# A nanobody against bacterial shikimate kinase

Shikimate kinase, the target: MSRVLITGMSGTGKSTALEKLGERGYRVVDTDSEKWSHWVFLPDGSTDWVWREEAIIKLLTEHQQGTLFVAGCKSNQGKFYNLFDHVVLLSAPASVILPRIASRENNTYGKSPEERDCILRNLAEIEPLLRVTATTEIDASAPIDEVVRQLENLAKHYRRVY

Starting nanobody, numbered sequentially along its chain: QVQLQESGGGLVQPGGSLRLSCAASGFTFSFYPMSWVRQAPGEGREWVSAIFSEDGKKYYADSVKGRFTIARDNVKNTLYLLMDSLKSDDTAVYYCARPAGRERGGRLRLIWGQGTQVTVSS

Folding the sequences together gives this model.
């Protein structure tokens, strides 16, 4: 039994890796949907798209058999790291991420100059924070089947006691 | 591609009213909170109002509470701002905005349109 978080910036292949794991028979949950995430209002007048905390707790505590892969990158995800056996960062440089975002057909985010600037700022500001809290980092510039293989191999190991 | 097009601005006297509209296209409008942001000459951007899609809850900055009303039409993909009791301090370019994305970091980054000028002058 294993619970694995796949996290990382846009363009690192979280959704594609998750889809391939699902095709291989693993339980997969993509948290970038209204079932698992919702908008919250912040005191400074801005909004954030974060995990529905009760839904995430229920998912993780009720999982009893086999491997669960969860994909997401949300500002409140760190509250739940102790409920995962592995927290995996998929990382790649901007030179890999930007062409992937430009060519993808399943998501139009990141194709305008303004959205590209946002992606670059997030990569510089947020990925280092994810790196210091991840239990494992996988090079997402590798072919997707190699990334999936590494995720499968990782899930065969018991969570380390901290 | 994401597009936001504001309209309805103009010149009004103090105490007057205006109704701003924002036509949205290129994304699923009902998935996103929408907001109005304004920028006066020489000033930074000031958040004005927001409306959530899921519960329809509305939020207002203290400077406009009681005078402005935000609304959305998810069928027409249109955001509105009804502005009453306008003051000279309300003179600004008004922008329709949404978060840049559902990804982490989107809370501080907005996509907005070209803006519509509102001028309150006696």
């Amino acid at each position: 039994m294993s619970r694995v978080l796949i996290t990382g910036m846009s363009g690192t292949g979280k959704s594609t890796a998750l889809e391939k794991l699902g095709e291989r028979g693993y339980r997969v949950v993509d948290t970038d949907s209204e079932k698992w995430s919702h908008w919250v209002f912040l005191p400074d007048g801005s909004t954030d798209w974060v995990w529905r905390e009760e839904a995430i707790i229920k998912l993780l505590t009720e999982h009893q058999q086999g491997t669960l892969f969860v994909a997401g990158c949300k500002s409140n995800q760190g509250k739940f790291y102790n409920l995962f056996d592995h927290v995996v960062l998929l990382s790649a440089p901007a030179s890999v991420i930007l062409p992937r975002i430009a060519s993808r057909e399943n998501n139009t985010y990141g194709k305008s100059p303004e959205e590209r600037d946002c992606i670059l700022r997030n990569l510089a500001e947020i990925e280092p924070l994810l790196r210091v809290t991840a239990t494992t980092e996988i090079d997402a510039s590798a072919p997707i089947d190699e990334v999936v293989r590494q995720l499968e191999n990782l899930a065969k190991h018991y969570r380390r006691v901290y | 591609q994401v597009q936001l097009q504001e309209s309805g601005g103009g010149l009004v006297q103090p105490g007057g009213s205006l109704r701003l509209s924002c036509a949205a296209s290129g994304f699923t409008f009902s998935f996103y909170p929408m907001s109005w942001v304004r920028q006066a000459p020489g000033e930074g951007r000031e958040w004005v109002s927001a409306i959530f899609s899921e519960d329809g809850k509305k939020y207002y900055a203290d400077s406009v509470k009681g005078r402005f009303t935000i609304a959305r039409d998810n069928v027409k993909n249109t955001l509105y701002l009804l502005m009453d009791s306008l003051k000279s301090d309300d003179t600004a370019v008004y922008y329709c905005a949404r978060p840049a994305g559902r990804e982490r970091g989107g809370r501080l980054r907005l996509i907005w349109g070209q803006g519509t000028q509102v001028t309150v002058s006696s």

All structures and outcomes here are predictions from a structural model, plausible but untested by experiment.

## CDR3 and its neighbours

What does the nanobody substitution R102Q do in CDR3? It is expected to reduce affinity sharply, so the starting design remains the template, the best design so far. R102 lies against target W39 and W49, whereas the variant has no reliable pose. Glutamine may be missing the attraction between a cation and aromatic rings.

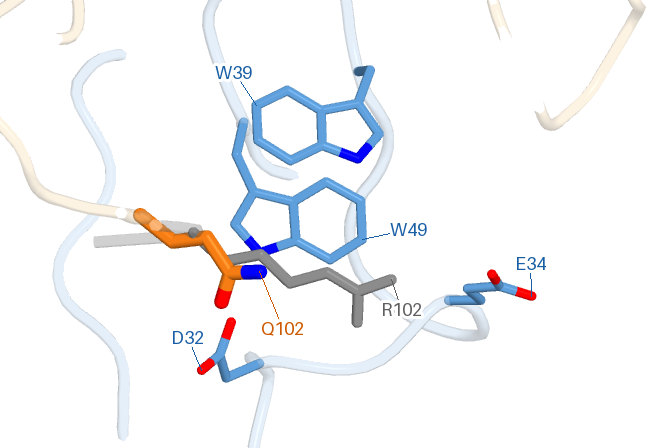
R102Q with target D32, E34, W39 and W49; close-ups show the old side chain gray, the new one orange and target residues blue. Here and below, any dashes link polar atoms that lie close in one sampled model; the text follows the consensus of the predictions, so the two can differ.

How do R98T and A100L fare together in CDR3? They are far inferior by the score. R98 only grazes target E115, and A100 brushes target Y109, E115 and C118. The variant cannot be placed confidently, which such faint contacts do not explain.

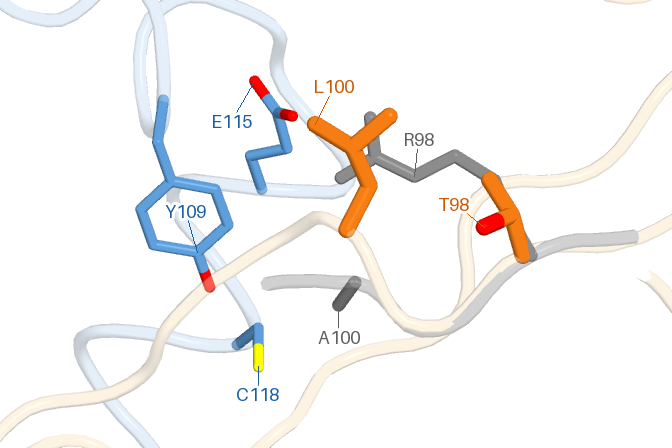
A100L and R98T, laid onto the template's pose, with target Y109, E115 and C118.

What about Y59F in CDR2 with G106N in CDR3? The pair is expected to enhance affinity greatly, and both enter the template. Either ring at 59 rests on target F41. G106 had no steady contact, but N106 hydrogen-bonds to target Y109 and N122, while binder R107 gains a hydrogen bond to target S46. These bonds plausibly help, though neither substitution is tested alone.

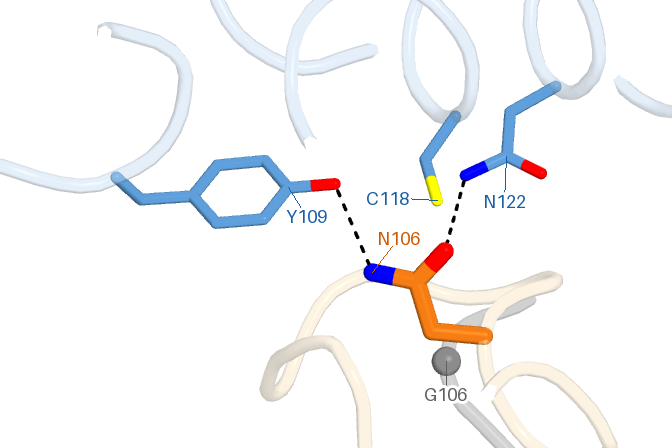
G106N with target Y109, C118 and N122.

How does an aromatic side chain fare in CDR3, as R102W? By the score it is far inferior. Arginine's packing against target W39 and W49 gives way to an uncertain pose, suggesting that a large ring cannot stand in for a flexible, charged chain.

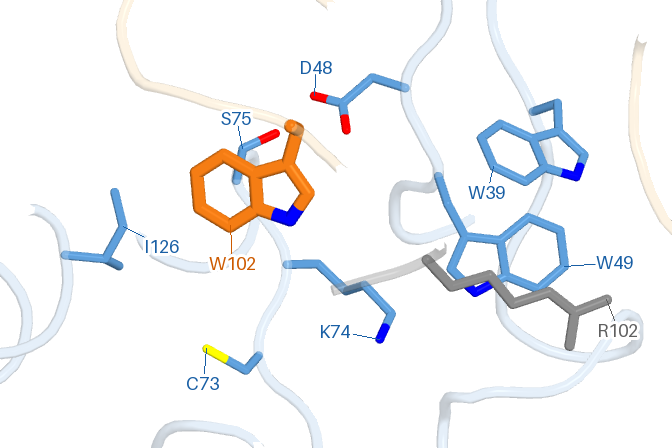
R102W, laid onto the template's pose, with target W39, D48, W49, C73, K74, S75 and I126.

## Contacts across the CDR loops

What follows from Y32N in CDR1 with L108I in CDR3? A large reduction in affinity is expected, and no dependable pose emerges. Y32 leans on target W39, while L108 only skims target D44 and S46. Lost aromatic packing is a possible cause, but either substitution could contribute.

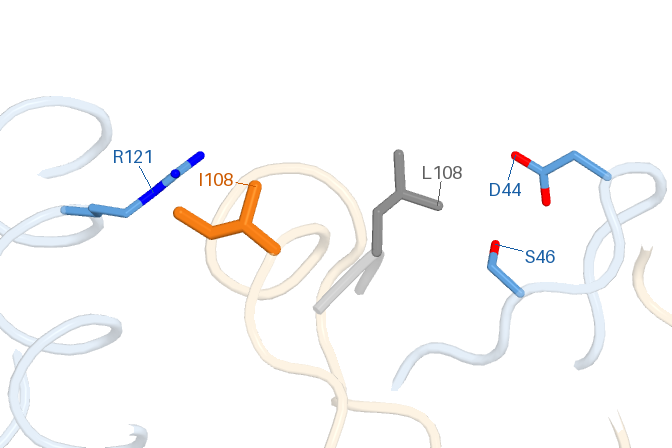
L108I, laid onto the template's pose, with target D44, S46 and R121.

What if F52Y in CDR2 accompanies R104I in CDR3? The variant is far inferior by the score, with its placement unresolved. F52 nestles against target W39, V40, F41 and T47. R104 runs along target C73, K74, S75 and I126, and its backbone hydrogen-bonds to target N122. The added hydroxyl, the shorter branched chain, or both may fit poorly.

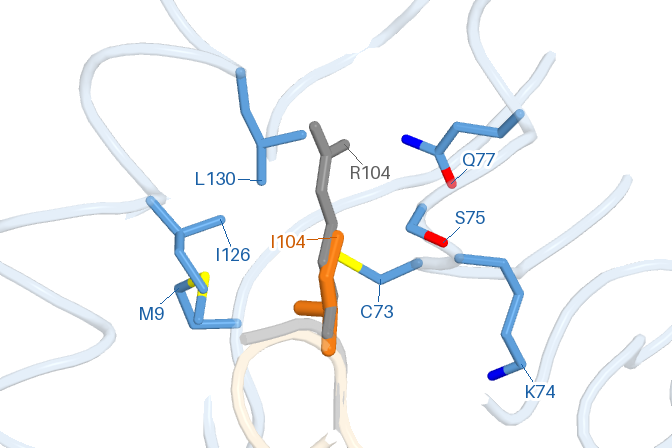
R104I with target M9, C73, K74, S75, Q77, I126 and L130.

What happens when E103N and R109Q neutralize two CDR3 charges? Predicted affinity is essentially unchanged, and the template stays. N103 keeps target Y109 but loses target S10. Q109 retains contact with target C118 and N122, giving up a salt bridge to target E125 and packing against the like-charged target R121. Lost attraction and relieved repulsion may offset each other.

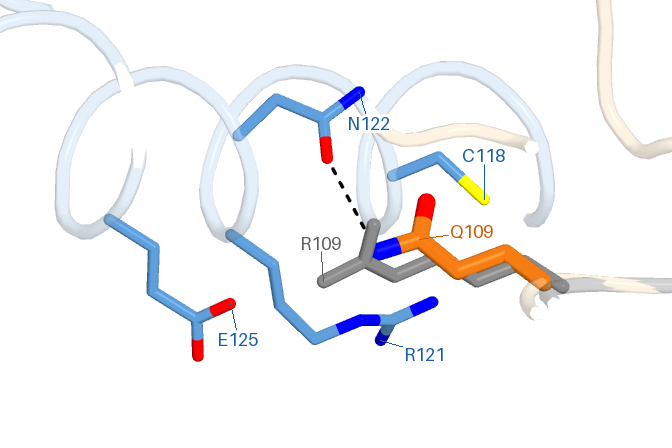
R109Q with target C118, R121, N122 and E125.

How do E54W in CDR2 and N106F in CDR3 compare with the template? They are expected to reduce affinity markedly, and leave the pose in doubt. E54 forms a salt bridge with target R52, and N106 hydrogen-bonds to target Y109 and N122. The aromatic replacements cannot reproduce those interactions, which may account for the loss.

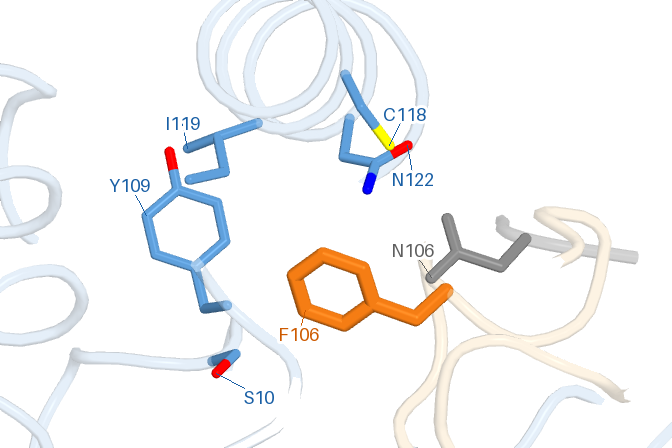
N106F with target S10, Y109, C118, I119 and N122.

## CDR3 near target Y109

What comes of G101V with I111H, both in CDR3? The result is far inferior by the score, with no convincing pose. G101 scarcely meets target W39 and I111 has no steady partner, so the contacts offer little explanation.

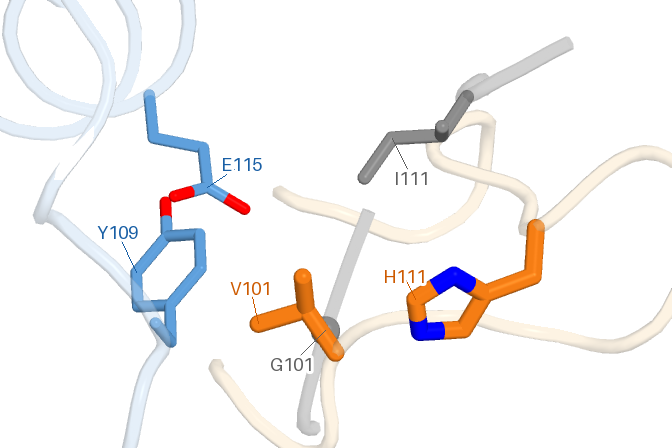
G101V and I111H with target Y109 and E115.

And G101S on its own? It is expected to enhance affinity, and joins the template. S101 settles against target Y109, and binder R107 gains packing on target S46, although binder E103 loses its packing on target S10. Serine may be small enough to add contact without crowding the loop.

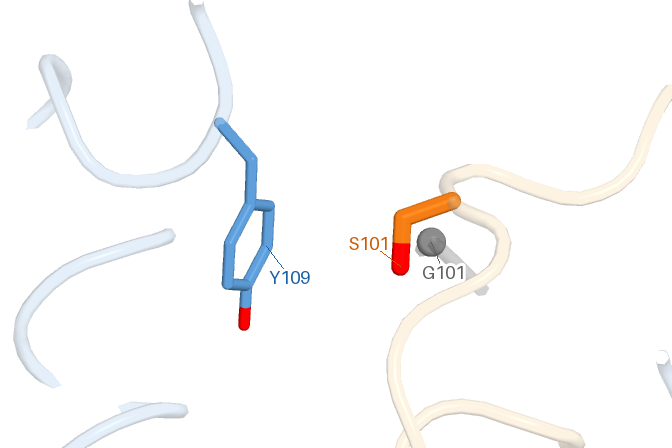
G101S with target Y109.

## CDR2 and the target's strands

What is the effect of F52W in CDR2 with R109Y in CDR3? Expected affinity is greatly reduced. W52 keeps target W39, V40 and F41 and adds a hydrogen bond to the W39 backbone, but loses target T47. Y109, like the binder arginine it replaces, touches target C118, while binder R107 stops packing against target S46. An extra hydrogen bond apparently need not outweigh an altered fit.

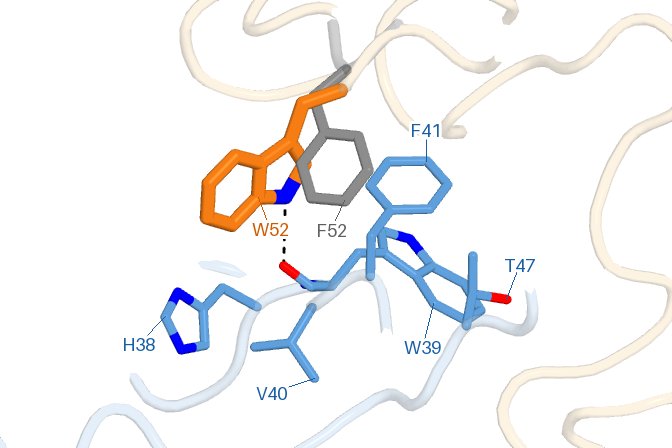
F52W with target H38, W39, V40, F41 and T47.

How does F52M fare alongside R107G in CDR3? This variant is inferior by the score. M52 also keeps target W39, V40 and F41 while losing T47. Glycine gives up R107's packing on target L42, S46 and D48, its hydrogen bond to S46 and its salt bridge to D44. Binder S101 loses target Y109 too, so several losses could contribute.

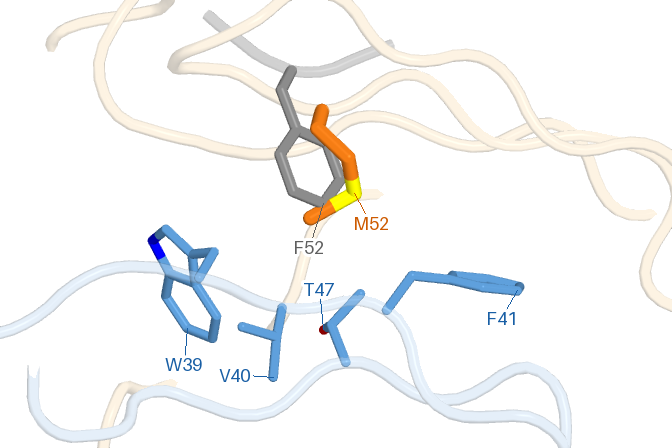
F52M with target W39, V40, F41 and T47.

What do A50R in CDR2 and R107F in CDR3 do together? They are expected to reduce affinity steeply, and no trustworthy pose results. Arginine may be too bulky where A50 meets target F41, and phenylalanine cannot make R107's polar contacts with target D44 and S46.

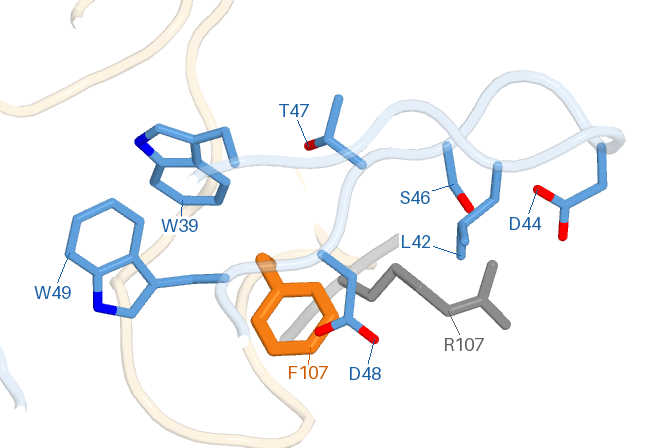
R107F with target W39, L42, D44, S46, T47, D48 and W49.

What about keeping the charges, with E54D in CDR2 and R104K in CDR3? The pair is far inferior by the score. The shorter D54 loses the salt bridge to target R52. K104 keeps arginine's packing partners and adds target L130, but trades hydrogen bonds with target K74 and N122 for a backbone bond to C73. Binder R102 also shifts its salt bridge from target E34 to D32. Reach and shape seem to matter alongside charge.

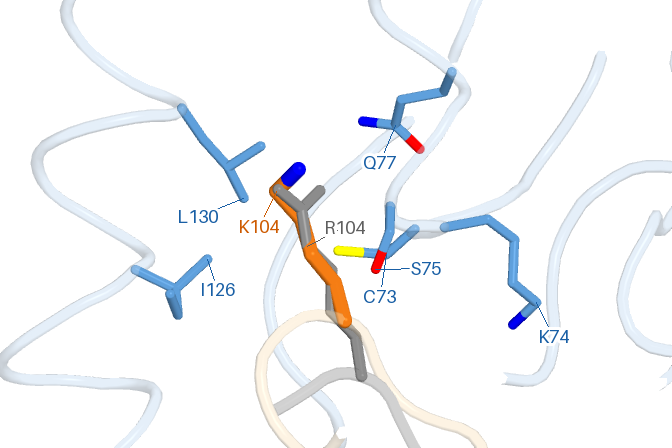
R104K with target C73, K74, S75, Q77, I126 and L130.

## The target's aromatic patch and nearby helix

How does P33Q in CDR1 combine with R102Y in CDR3? The combination is expected to reduce affinity strongly, and its placement is uncertain. P33 fits against target W39 and T47, where glutamine may be too large or polar. Tyrosine lacks the charge for R102's salt bridge with target E34.

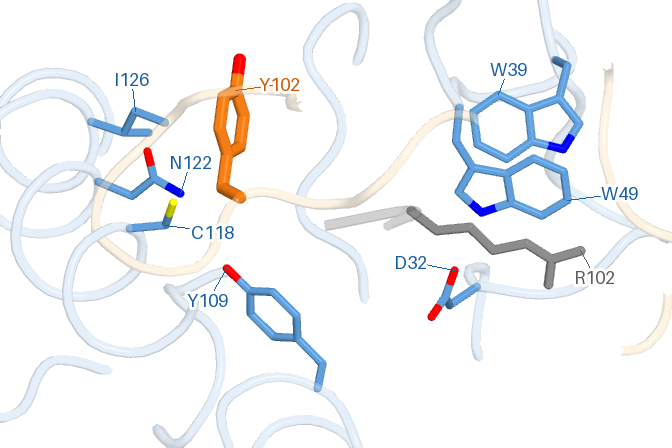
R102Y, laid onto the template's pose, with target D32, W39, W49, Y109, C118, N122 and I126.

What does F59V do in CDR2? By the score, it is far inferior. Valine still touches target F41, but binder F52 loses target W39 and T47. A ring at 59 may therefore support the neighbouring packing.

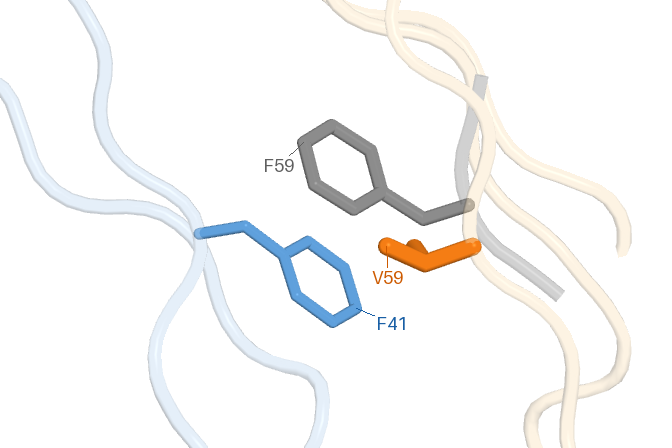
F59V with target F41.

What if A50S in CDR2 comes with R102F in CDR3? A large reduction in affinity is expected, without a settled pose. Serine adds polarity where A50 meets target F41. Phenylalanine removes the cation beside target E34, W39 and W49, a loss shared by every replacement tried at 102.

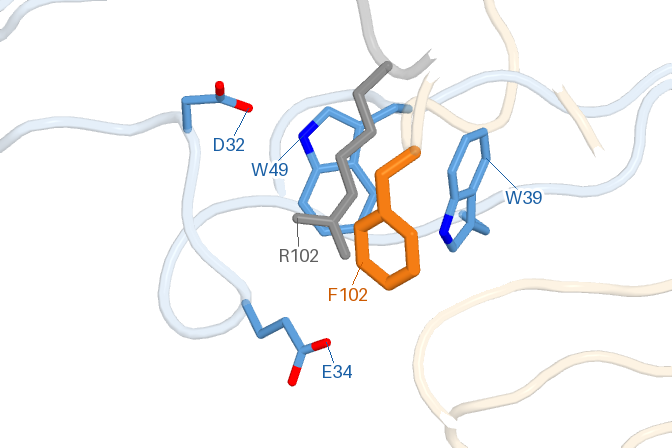
R102F, laid onto the template's pose, with target D32, E34, W39 and W49.

How do F59Y in CDR2 and A100I in CDR3 fare? They are superior by the score, and both are kept. The restored Y59 still rests on target F41. Whereas A100 had no steady contact, I100 reaches target E114 and E115, and binder N106 gains packing against target C118. Better coverage of this helix may explain the gain, though A100I is not tested alone.

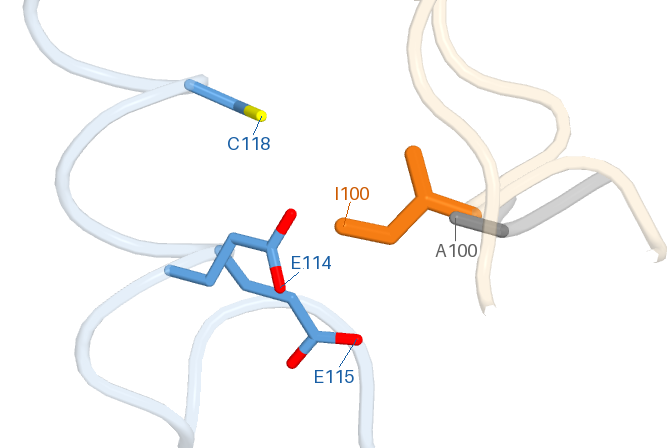
A100I with target E114, E115 and C118.

## The whole interface

The best design carries A100I, G101S and G106N. It is far superior to the start by the score, and its interface is predicted with confidence.

Final nanobody: QVQLQESGGGLVQPGGSLRLSCAASGFTFSFYPMSWVRQAPGEGREWVSAIFSEDGKKYYADSVKGRFTIARDNVKNTLYLLMDSLKSDDTAVYYCARPISRERGNRLRLIWGQGTQVTVSS

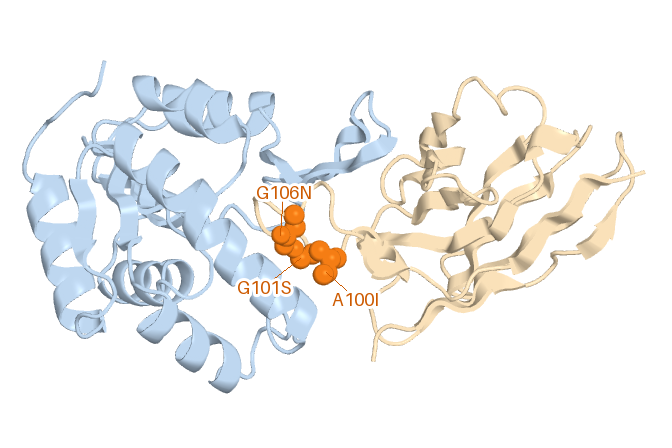
The final complex, with the target pale blue, the binder pale orange and side chains that differ from the start as orange spheres.

Around target W39 and F41, the predictions favor aromatic binder residues Y32, W47 and F52, interspersed with compact P33, A50 and P99. Binder position 59 accepts tyrosine or phenylalanine, and 54 appears to need glutamate's length to reach target R52.

In CDR3, they favor arginine at 102 beside the target's tryptophans, at 104 along target C73 to S75, and at 107 near target D44. Small S101 and hydrogen-bonding N106 suit target Y109, while I100 adds packing on the helix. Binder positions 103 and 109 tolerate neutral amides when changed together.

The predictions argue against glutamine or aromatics at binder position 102 and valine at 59. Replacing binder F52, enlarging A50, or removing the polar side chains at 106 and 107 also looks unfavorable, though that evidence comes only from paired substitutions.